# Side chains at the interface between a minibinder and a calcium-binding protein

The target is a calcium-binding protein from Methylococcaceae.

Target sequence: MKTKILTGCYAFTLMLSAQPMAWAADINCADASAPKGKIPMCDGVPATCVGTGEDDYIVGSDGDDVIYAGNGNDEVYAGDGNDIVCGGNGDDMLDSGIGDNTLLGGNGDDYLSGSRRSEDRDILIGGNGDDTLHAHPGDDTLYGDRGDDFVGAGPGDDNASGGPGDDFLGGGPGDDILDGGTGTDSCISGPRRDDDTVTNCE

Starting binder sequence: DEVEELGEKLVKEFKDFLEKNPNAPNVTVRKLMRKLLKKLSDKFKESGENHVDEFIKLMDDLGDALREWQEKRHQ

Computed backbone of the complex, before any changes:
Amino acid sequence: MKTKILTGCYAFTLMLSAQPMAWAADINCADASAPKGKIPMCDGVPATCVGTGEDDYIVGSDGDDVIYAGNGNDEVYAGDGNDIVCGGNGDDMLDSGIGDNTLLGGNGDDYLSGSRRSEDRDILIGGNGDDTLHAHPGDDTLYGDRGDDFVGAGPGDDNASGGPGDDFLGGGPGDDILDGGTGTDSCISGPRRDDDTVTNCE
Amino acid sequence: DEVEELGEKLVKEFKDFLEKNPNAPNVTVRKLMRKLLKKLSDKFKESGENHVDEFIKLMDDLGDALREWQEKRHQ
Repeated sequence: MKTKILTGCYAFTLMLSAQPMAWAADINCADASAPKGKIPMCDGVPATCVGTGEDDYIVGSDGDDVIYAGNGNDEVYAGDGNDIVCGGNGDDMLDSGIGDNTLLGGNGDDYLSGSRRSEDRDILIGGNGDDTLHAHPGDDTLYGDRGDDFVGAGPGDDNASGGPGDDFLGGGPGDDILDGGTGTDSCISGPRRDDDTVTNCE
Repeated sequence: DEVEELGEKLVKEFKDFLEKNPNAPNVTVRKLMRKLLKKLSDKFKESGENHVDEFIKLMDDLGDALREWQEKRHQ
């Protein structure tokens, strides 16, 4: 167990003069006071945890969070609970943790990772930009939206749409609905024995 | 098979990059991840066989490596 010397850095050295990347905030939503000022909305719900306009590291509480990461290239780990997470602008990395979660990448090239539990149902929305969506097991709903997206639905009965752009959709095991959308899309539903529906794909 | 072997090679390539570049910007790492996914999807299309399990496994393995790397650089 090592005490960190600098927040957001690996501090096992005496190189305190090192200049790490600027981290605007290291936020724990369990410790955060109520958001101040104008409260942003995430999926139509007022945020309970708000990042800064710069690159943030955000950890959710054990309960249901509504996280708005803001501008910047943010990393969000929502934790337990049924969470709603908005990346905002920038190239974000959103990990929903366990529970039935909703992730919105927003603008930028985002990475969205759903719950690894098969009983959890997640909604992943890439937004604008070239996004990577990985729902893992569960009966999930995925929207790549605008941009050239990679959409991996994983095991379970999934509903995935690529949207506009040149998308790649993988349904995996289970009875999947895949819609490539507009553009030149590649869709891979799964074994022939599955009862899959595939439209607007190459 | 050839697609499975490619998948394993791509995971190793990603892990090697992350190990050598603990301070890489997230955008650089994400672009590499997407490049590797594209390599597998292109190989999959060439094979003419259904390799969706290999694609999903690649996403799983790359995602796990990414999360581990992010945790290390934050600590």

All structures and changes in binding described here are computed predictions, not experimental observations.

## Helix 2 and the target surface from D91 to F168

The first candidate carries V27Y in the binder's helix 2 and is expected to leave affinity about the same. Valine only grazes target D91, and tyrosine does no more despite its size, so the working design keeps V27.

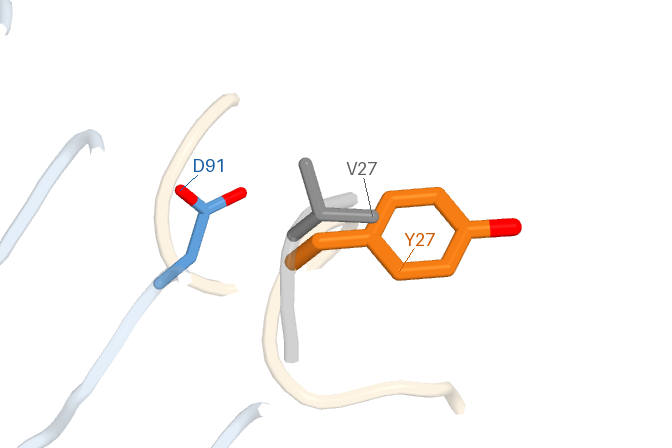
V27Y beside target D91, with the old side chain gray, the new one orange and target residues blue. In every panel, a dashed line is a polar contact in that particular model; the text counts only contacts that most of the models share.

Further along the helix, S41A is also neutral for predicted affinity. Serine and alanine both rest against target F168, which suggests that the hydroxyl adds little to this contact. S41 stays.

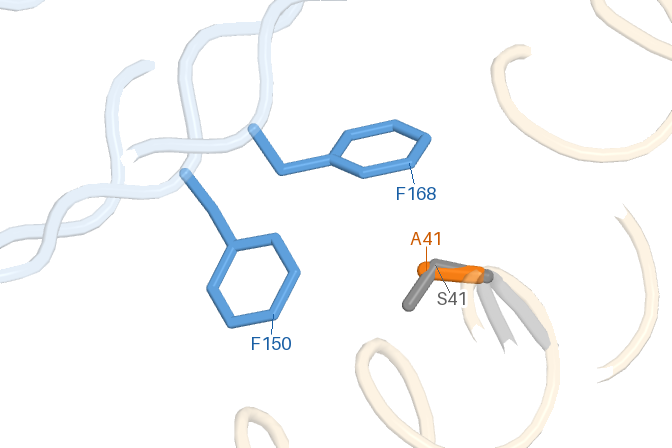
S41A with target F150 and F168.

L37H, one turn earlier, is expected to reduce affinity. Leucine lies against the ring of target F150, whereas the histidine candidate cannot be placed reliably. A more polar side chain is probably a poorer partner for that hydrophobic surface, and L37 is retained.

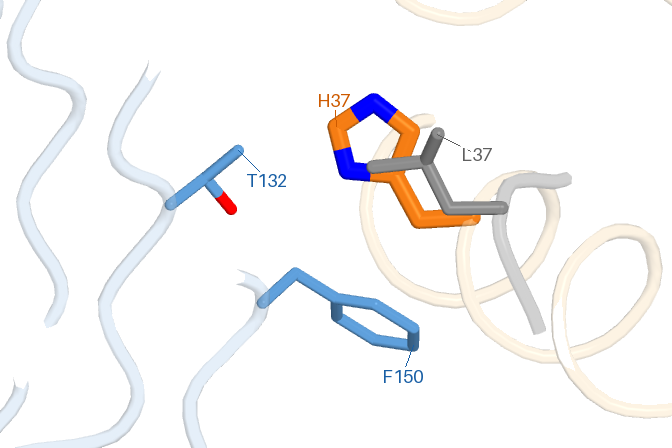
L37H laid onto the working design's pose, with target T132 and F150.

## Around target E75 and I188

In helix 3, Q70L makes no appreciable difference to expected affinity. Glutamine sits against target E75 and Y77 and hydrogen-bonds to the latter; leucine keeps E75 but exchanges Y77 for target M93. Elsewhere, binder N26 picks up target M21 and binder R30 loses target D110. New packing may offset the lost hydrogen bond, and the substitution is not carried forward.

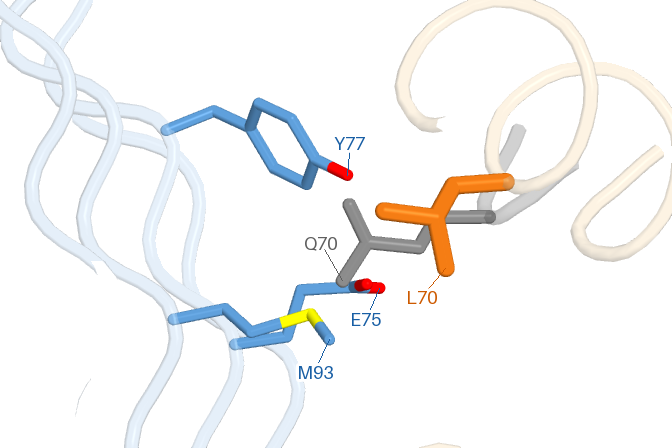
Q70L with target E75, Y77 and M93.

With F44Y in helix 2, affinity is expected to hold steady. Either ring lies against target F168 and I188, and the added hydroxyl finds no evident partner. The working design keeps phenylalanine.

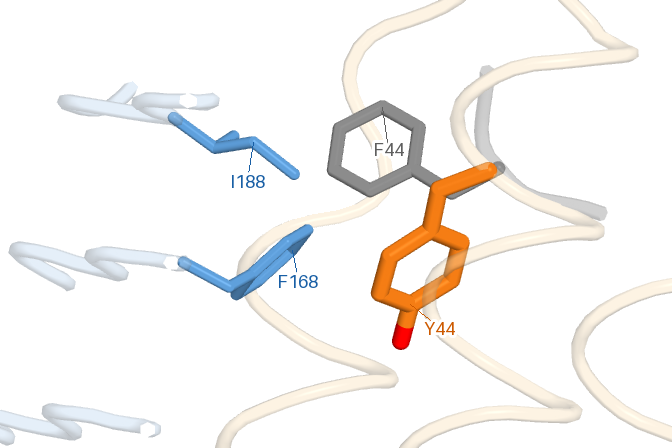
F44Y with target F168 and I188.

R73K, near the end of helix 3, is expected to enhance affinity. Lysine preserves arginine's salt bridge to target E75, while binder H74 gains a hydrogen bond to that glutamate and binder V27 settles against target N73. The charge is unchanged, so the benefit may come from a slimmer side chain letting the surrounding residues fit better. This candidate becomes the working design.

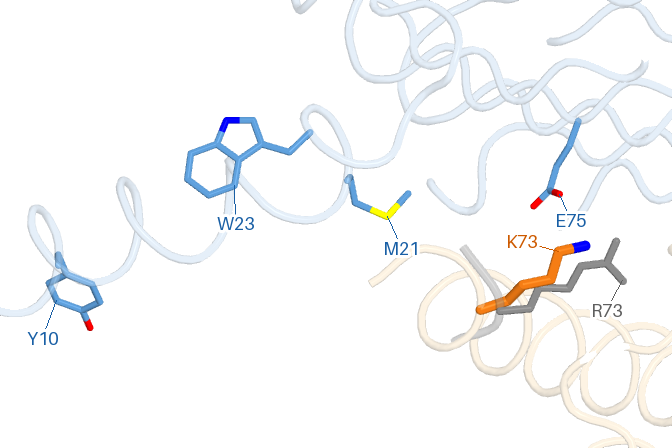
R73K with target Y10, M21, W23 and E75.

## The methionines at target H134 and Y111

M59N in helix 3 is expected to reduce affinity sharply. Methionine packs against target H134 and G152, and a backbone hydrogen bond also links it to H134. With asparagine there is no trustworthy bound arrangement to inspect, but a short polar amide is unlikely to fill the space of a long nonpolar chain. M59 stays.

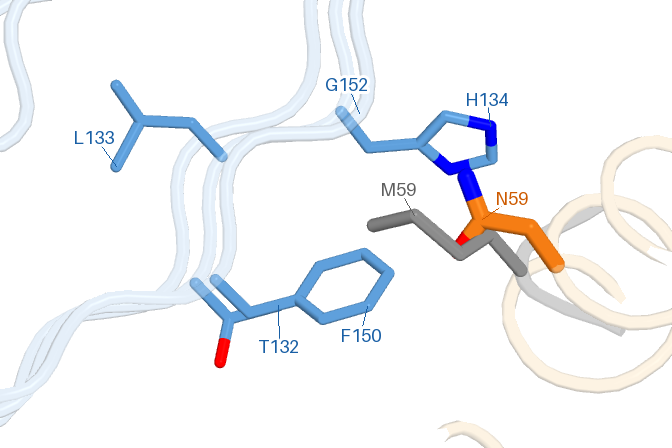
M59N with target T132, L133, H134, F150 and G152.

For M33S in helix 2, the prediction is likewise a large reduction in affinity. Methionine covers target Y111, and the serine candidate's position on the target is uncertain. Sulfur and methylene groups pack well against aromatic rings, and serine is presumably too small and polar to stand in for them. M33 is kept.

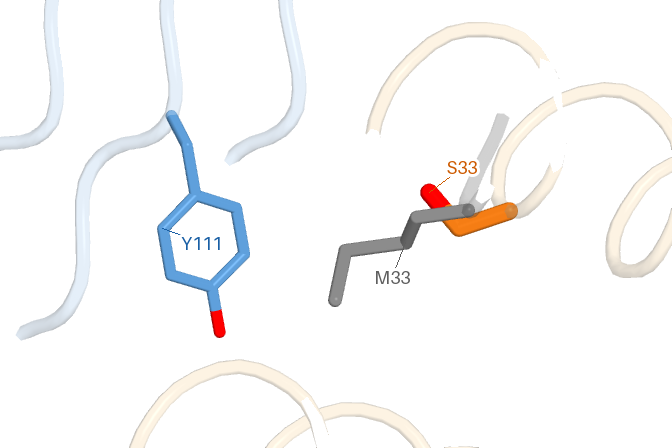
M33S with target Y111.

## The charged side of helix 3

Reversing a charge with R67E is expected to reduce affinity. Arginine forms a salt bridge with target D95; glutamate pairs with target R116 instead, but puts its negative charge close to D95. Binder R30 also loses its salt bridge to target D91 and its packing and hydrogen bond with target D109, while gaining a hydrogen bond to the D91 backbone. The repulsion and these losses plausibly outweigh the new pairing, so R67 remains.

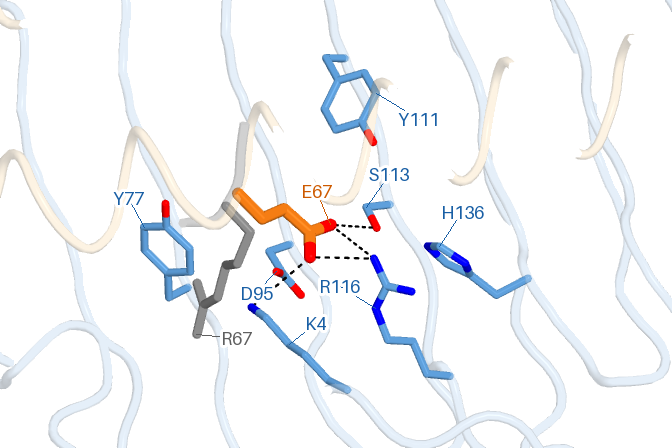
R67E with nearby target residues, including D95, Y111, R116 and H136.

K73Y is expected to reduce affinity greatly. Lysine pairs with target E75, whereas the tyrosine candidate yields no dependable model of the complex. Both arginine and lysine form the salt bridge here, so the likely problem is the loss of positive charge, perhaps compounded by the ring's bulk. The working design keeps K73.

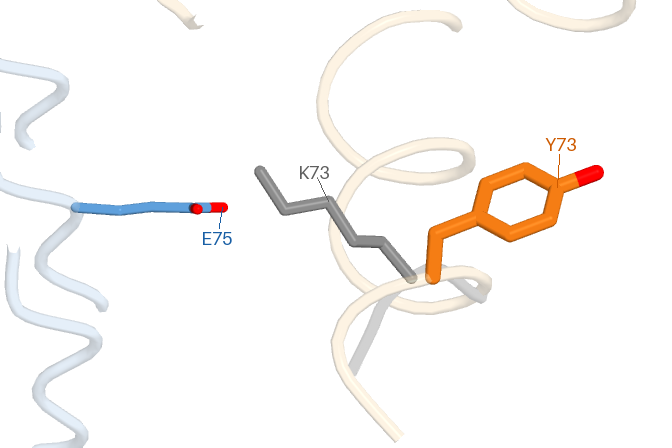
K73Y with target E75.

## Packing along the target's strands

Back in helix 2, K45M leaves expected affinity essentially unchanged. Lysine lies on target F168 and hydrogen-bonds to target S186, while methionine simply rests against S186. Neither the charge nor that hydrogen bond appears essential, but the substitution offers no advantage and is set aside.

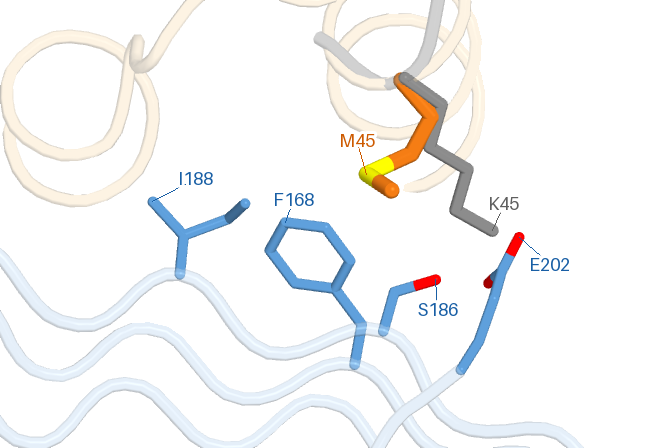
K45M with target F168, S186, I188 and E202.

The L37A candidate is expected to reduce affinity severely. It removes most of the side chain that meets target F150, and how it would sit on the target is unclear. Taken with L37H, this suggests that the position needs both bulk and hydrophobicity: histidine has roughly the size but is polar, and alanine is nonpolar but short. Leucine stays.

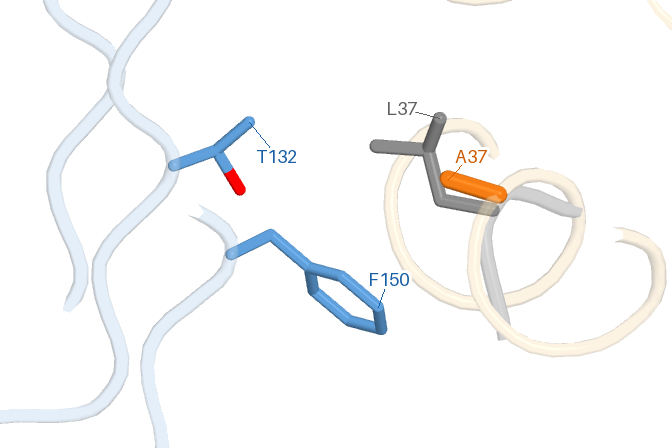
L37A laid onto the working design's pose, with target T132 and F150.

Little change in affinity is expected from L66I in helix 3. Leucine touches target M93 and Y111, and isoleucine retains only M93. A hydrophobic side chain of the same size seems sufficient even with its branch moved. The working design continues with L66.

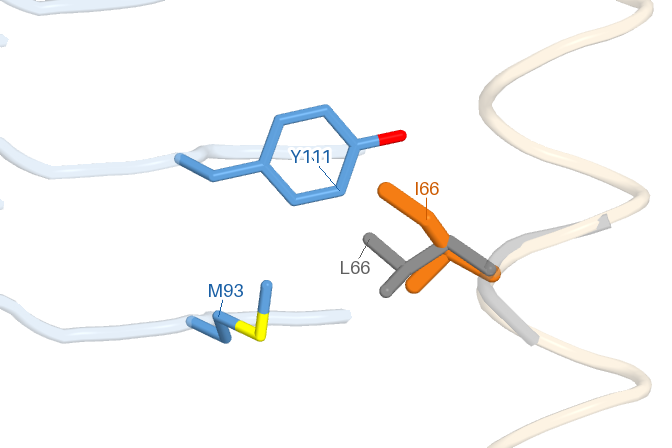
L66I with target M93 and Y111.

## The patches at target I188 and M93

N50M, in the loop between helices 2 and 3, is expected to enhance affinity. Asparagine only brushes target I188 and G190, whereas methionine packs against I188. A longer, nonpolar side chain probably makes better use of that hydrophobic surface. M50 joins K73 in the working design.

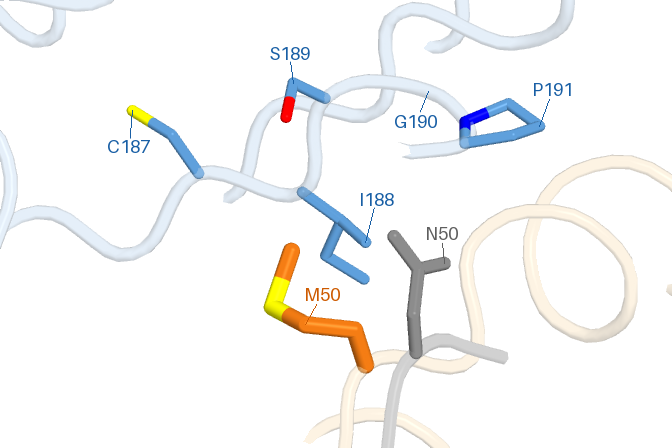
N50M with target C187, I188, S189, G190 and P191.

Nearby in helix 2, F44I is expected to enhance affinity further. Isoleucine meets target F168 and I188, just as phenylalanine does. Elsewhere, binder L66 gains packing with target M93 relative to the preceding model, and binder F55 loses target G170. These contacts do not clearly explain the gain, although a compact aliphatic group may fit better than either phenylalanine or tyrosine. I44 is carried forward.

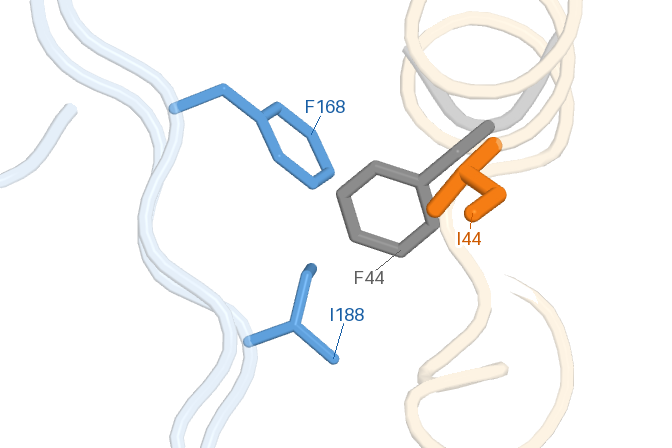
F44I with target F168 and I188.

With L66Q, a large reduction in affinity is expected. Leucine's packing against target M93 and Y111 gives way to glancing contact with target Y77 and M93. Binder N26 shifts its packing from target M93 to E75. Binder R30 trades its packing and salt bridge with target D91 for a salt bridge to E75 and a hydrogen bond to the D91 backbone. Since isoleucine is tolerated without touching Y111, the likelier cause is a polar amide replacing the hydrophobic contact with M93. L66 is retained.

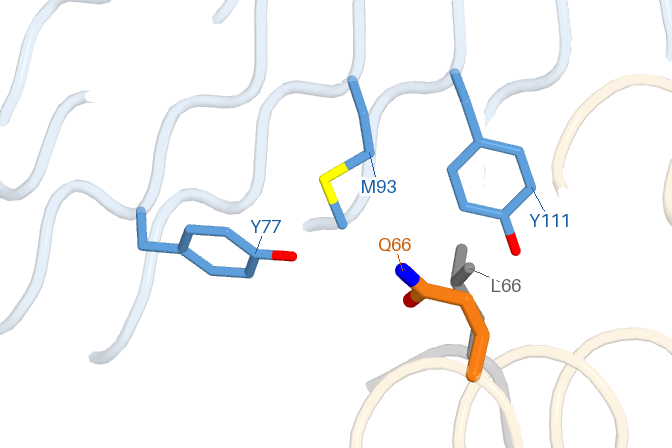
L66Q with target Y77, M93 and Y111.

## The interface as a whole

The best design in the series combines R73K, N50M and F44I. Its predicted affinity is much greater than that of the starting binder, and its interface is modelled with confidence.

Final binder sequence: DEVEELGEKLVKEFKDFLEKNPNAPNVTVRKLMRKLLKKLSDKIKESGEMHVDEFIKLMDDLGDALREWQEKKHQ

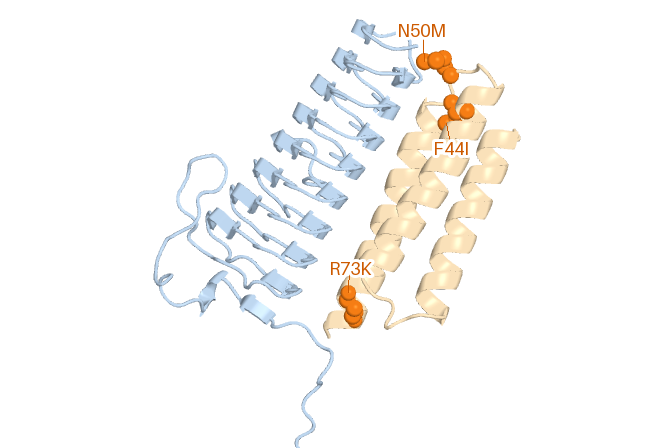
The final complex, with the target pale blue, the binder pale orange and the side chains that differ from the start as orange spheres.

The predictions favor substantial nonpolar side chains along the target's strands: binder M33 on target Y111, L37 on target F150, M59 on target H134 and G152, and leucine or isoleucine at 66 on target M93. Near target F168 and I188, they prefer isoleucine to an aromatic ring at binder position 44. They also favor methionine at 50, though its contact with I188 is not evident in the final model.

Among the polar positions, the predictions favor a positive charge at binder position 73 facing target E75, with lysine ahead of arginine. Arginine is preferred to glutamate at 67, even though in the final model it lacks the bridge to target D95 and lies near the like charge of target R116. Binder R30, R34, D60 and D64 make polar contacts with target D91, T132, H134 and R116, respectively, but no candidate tests their importance. Binder positions 27, 41, 45 and 70 each tolerate the one substitution tried.

The changes to avoid, as predicted, are small or polar replacements at binder positions 33, 37 and 59, a polar amide at 66, a negative charge at 67, and an uncharged aromatic ring at 73.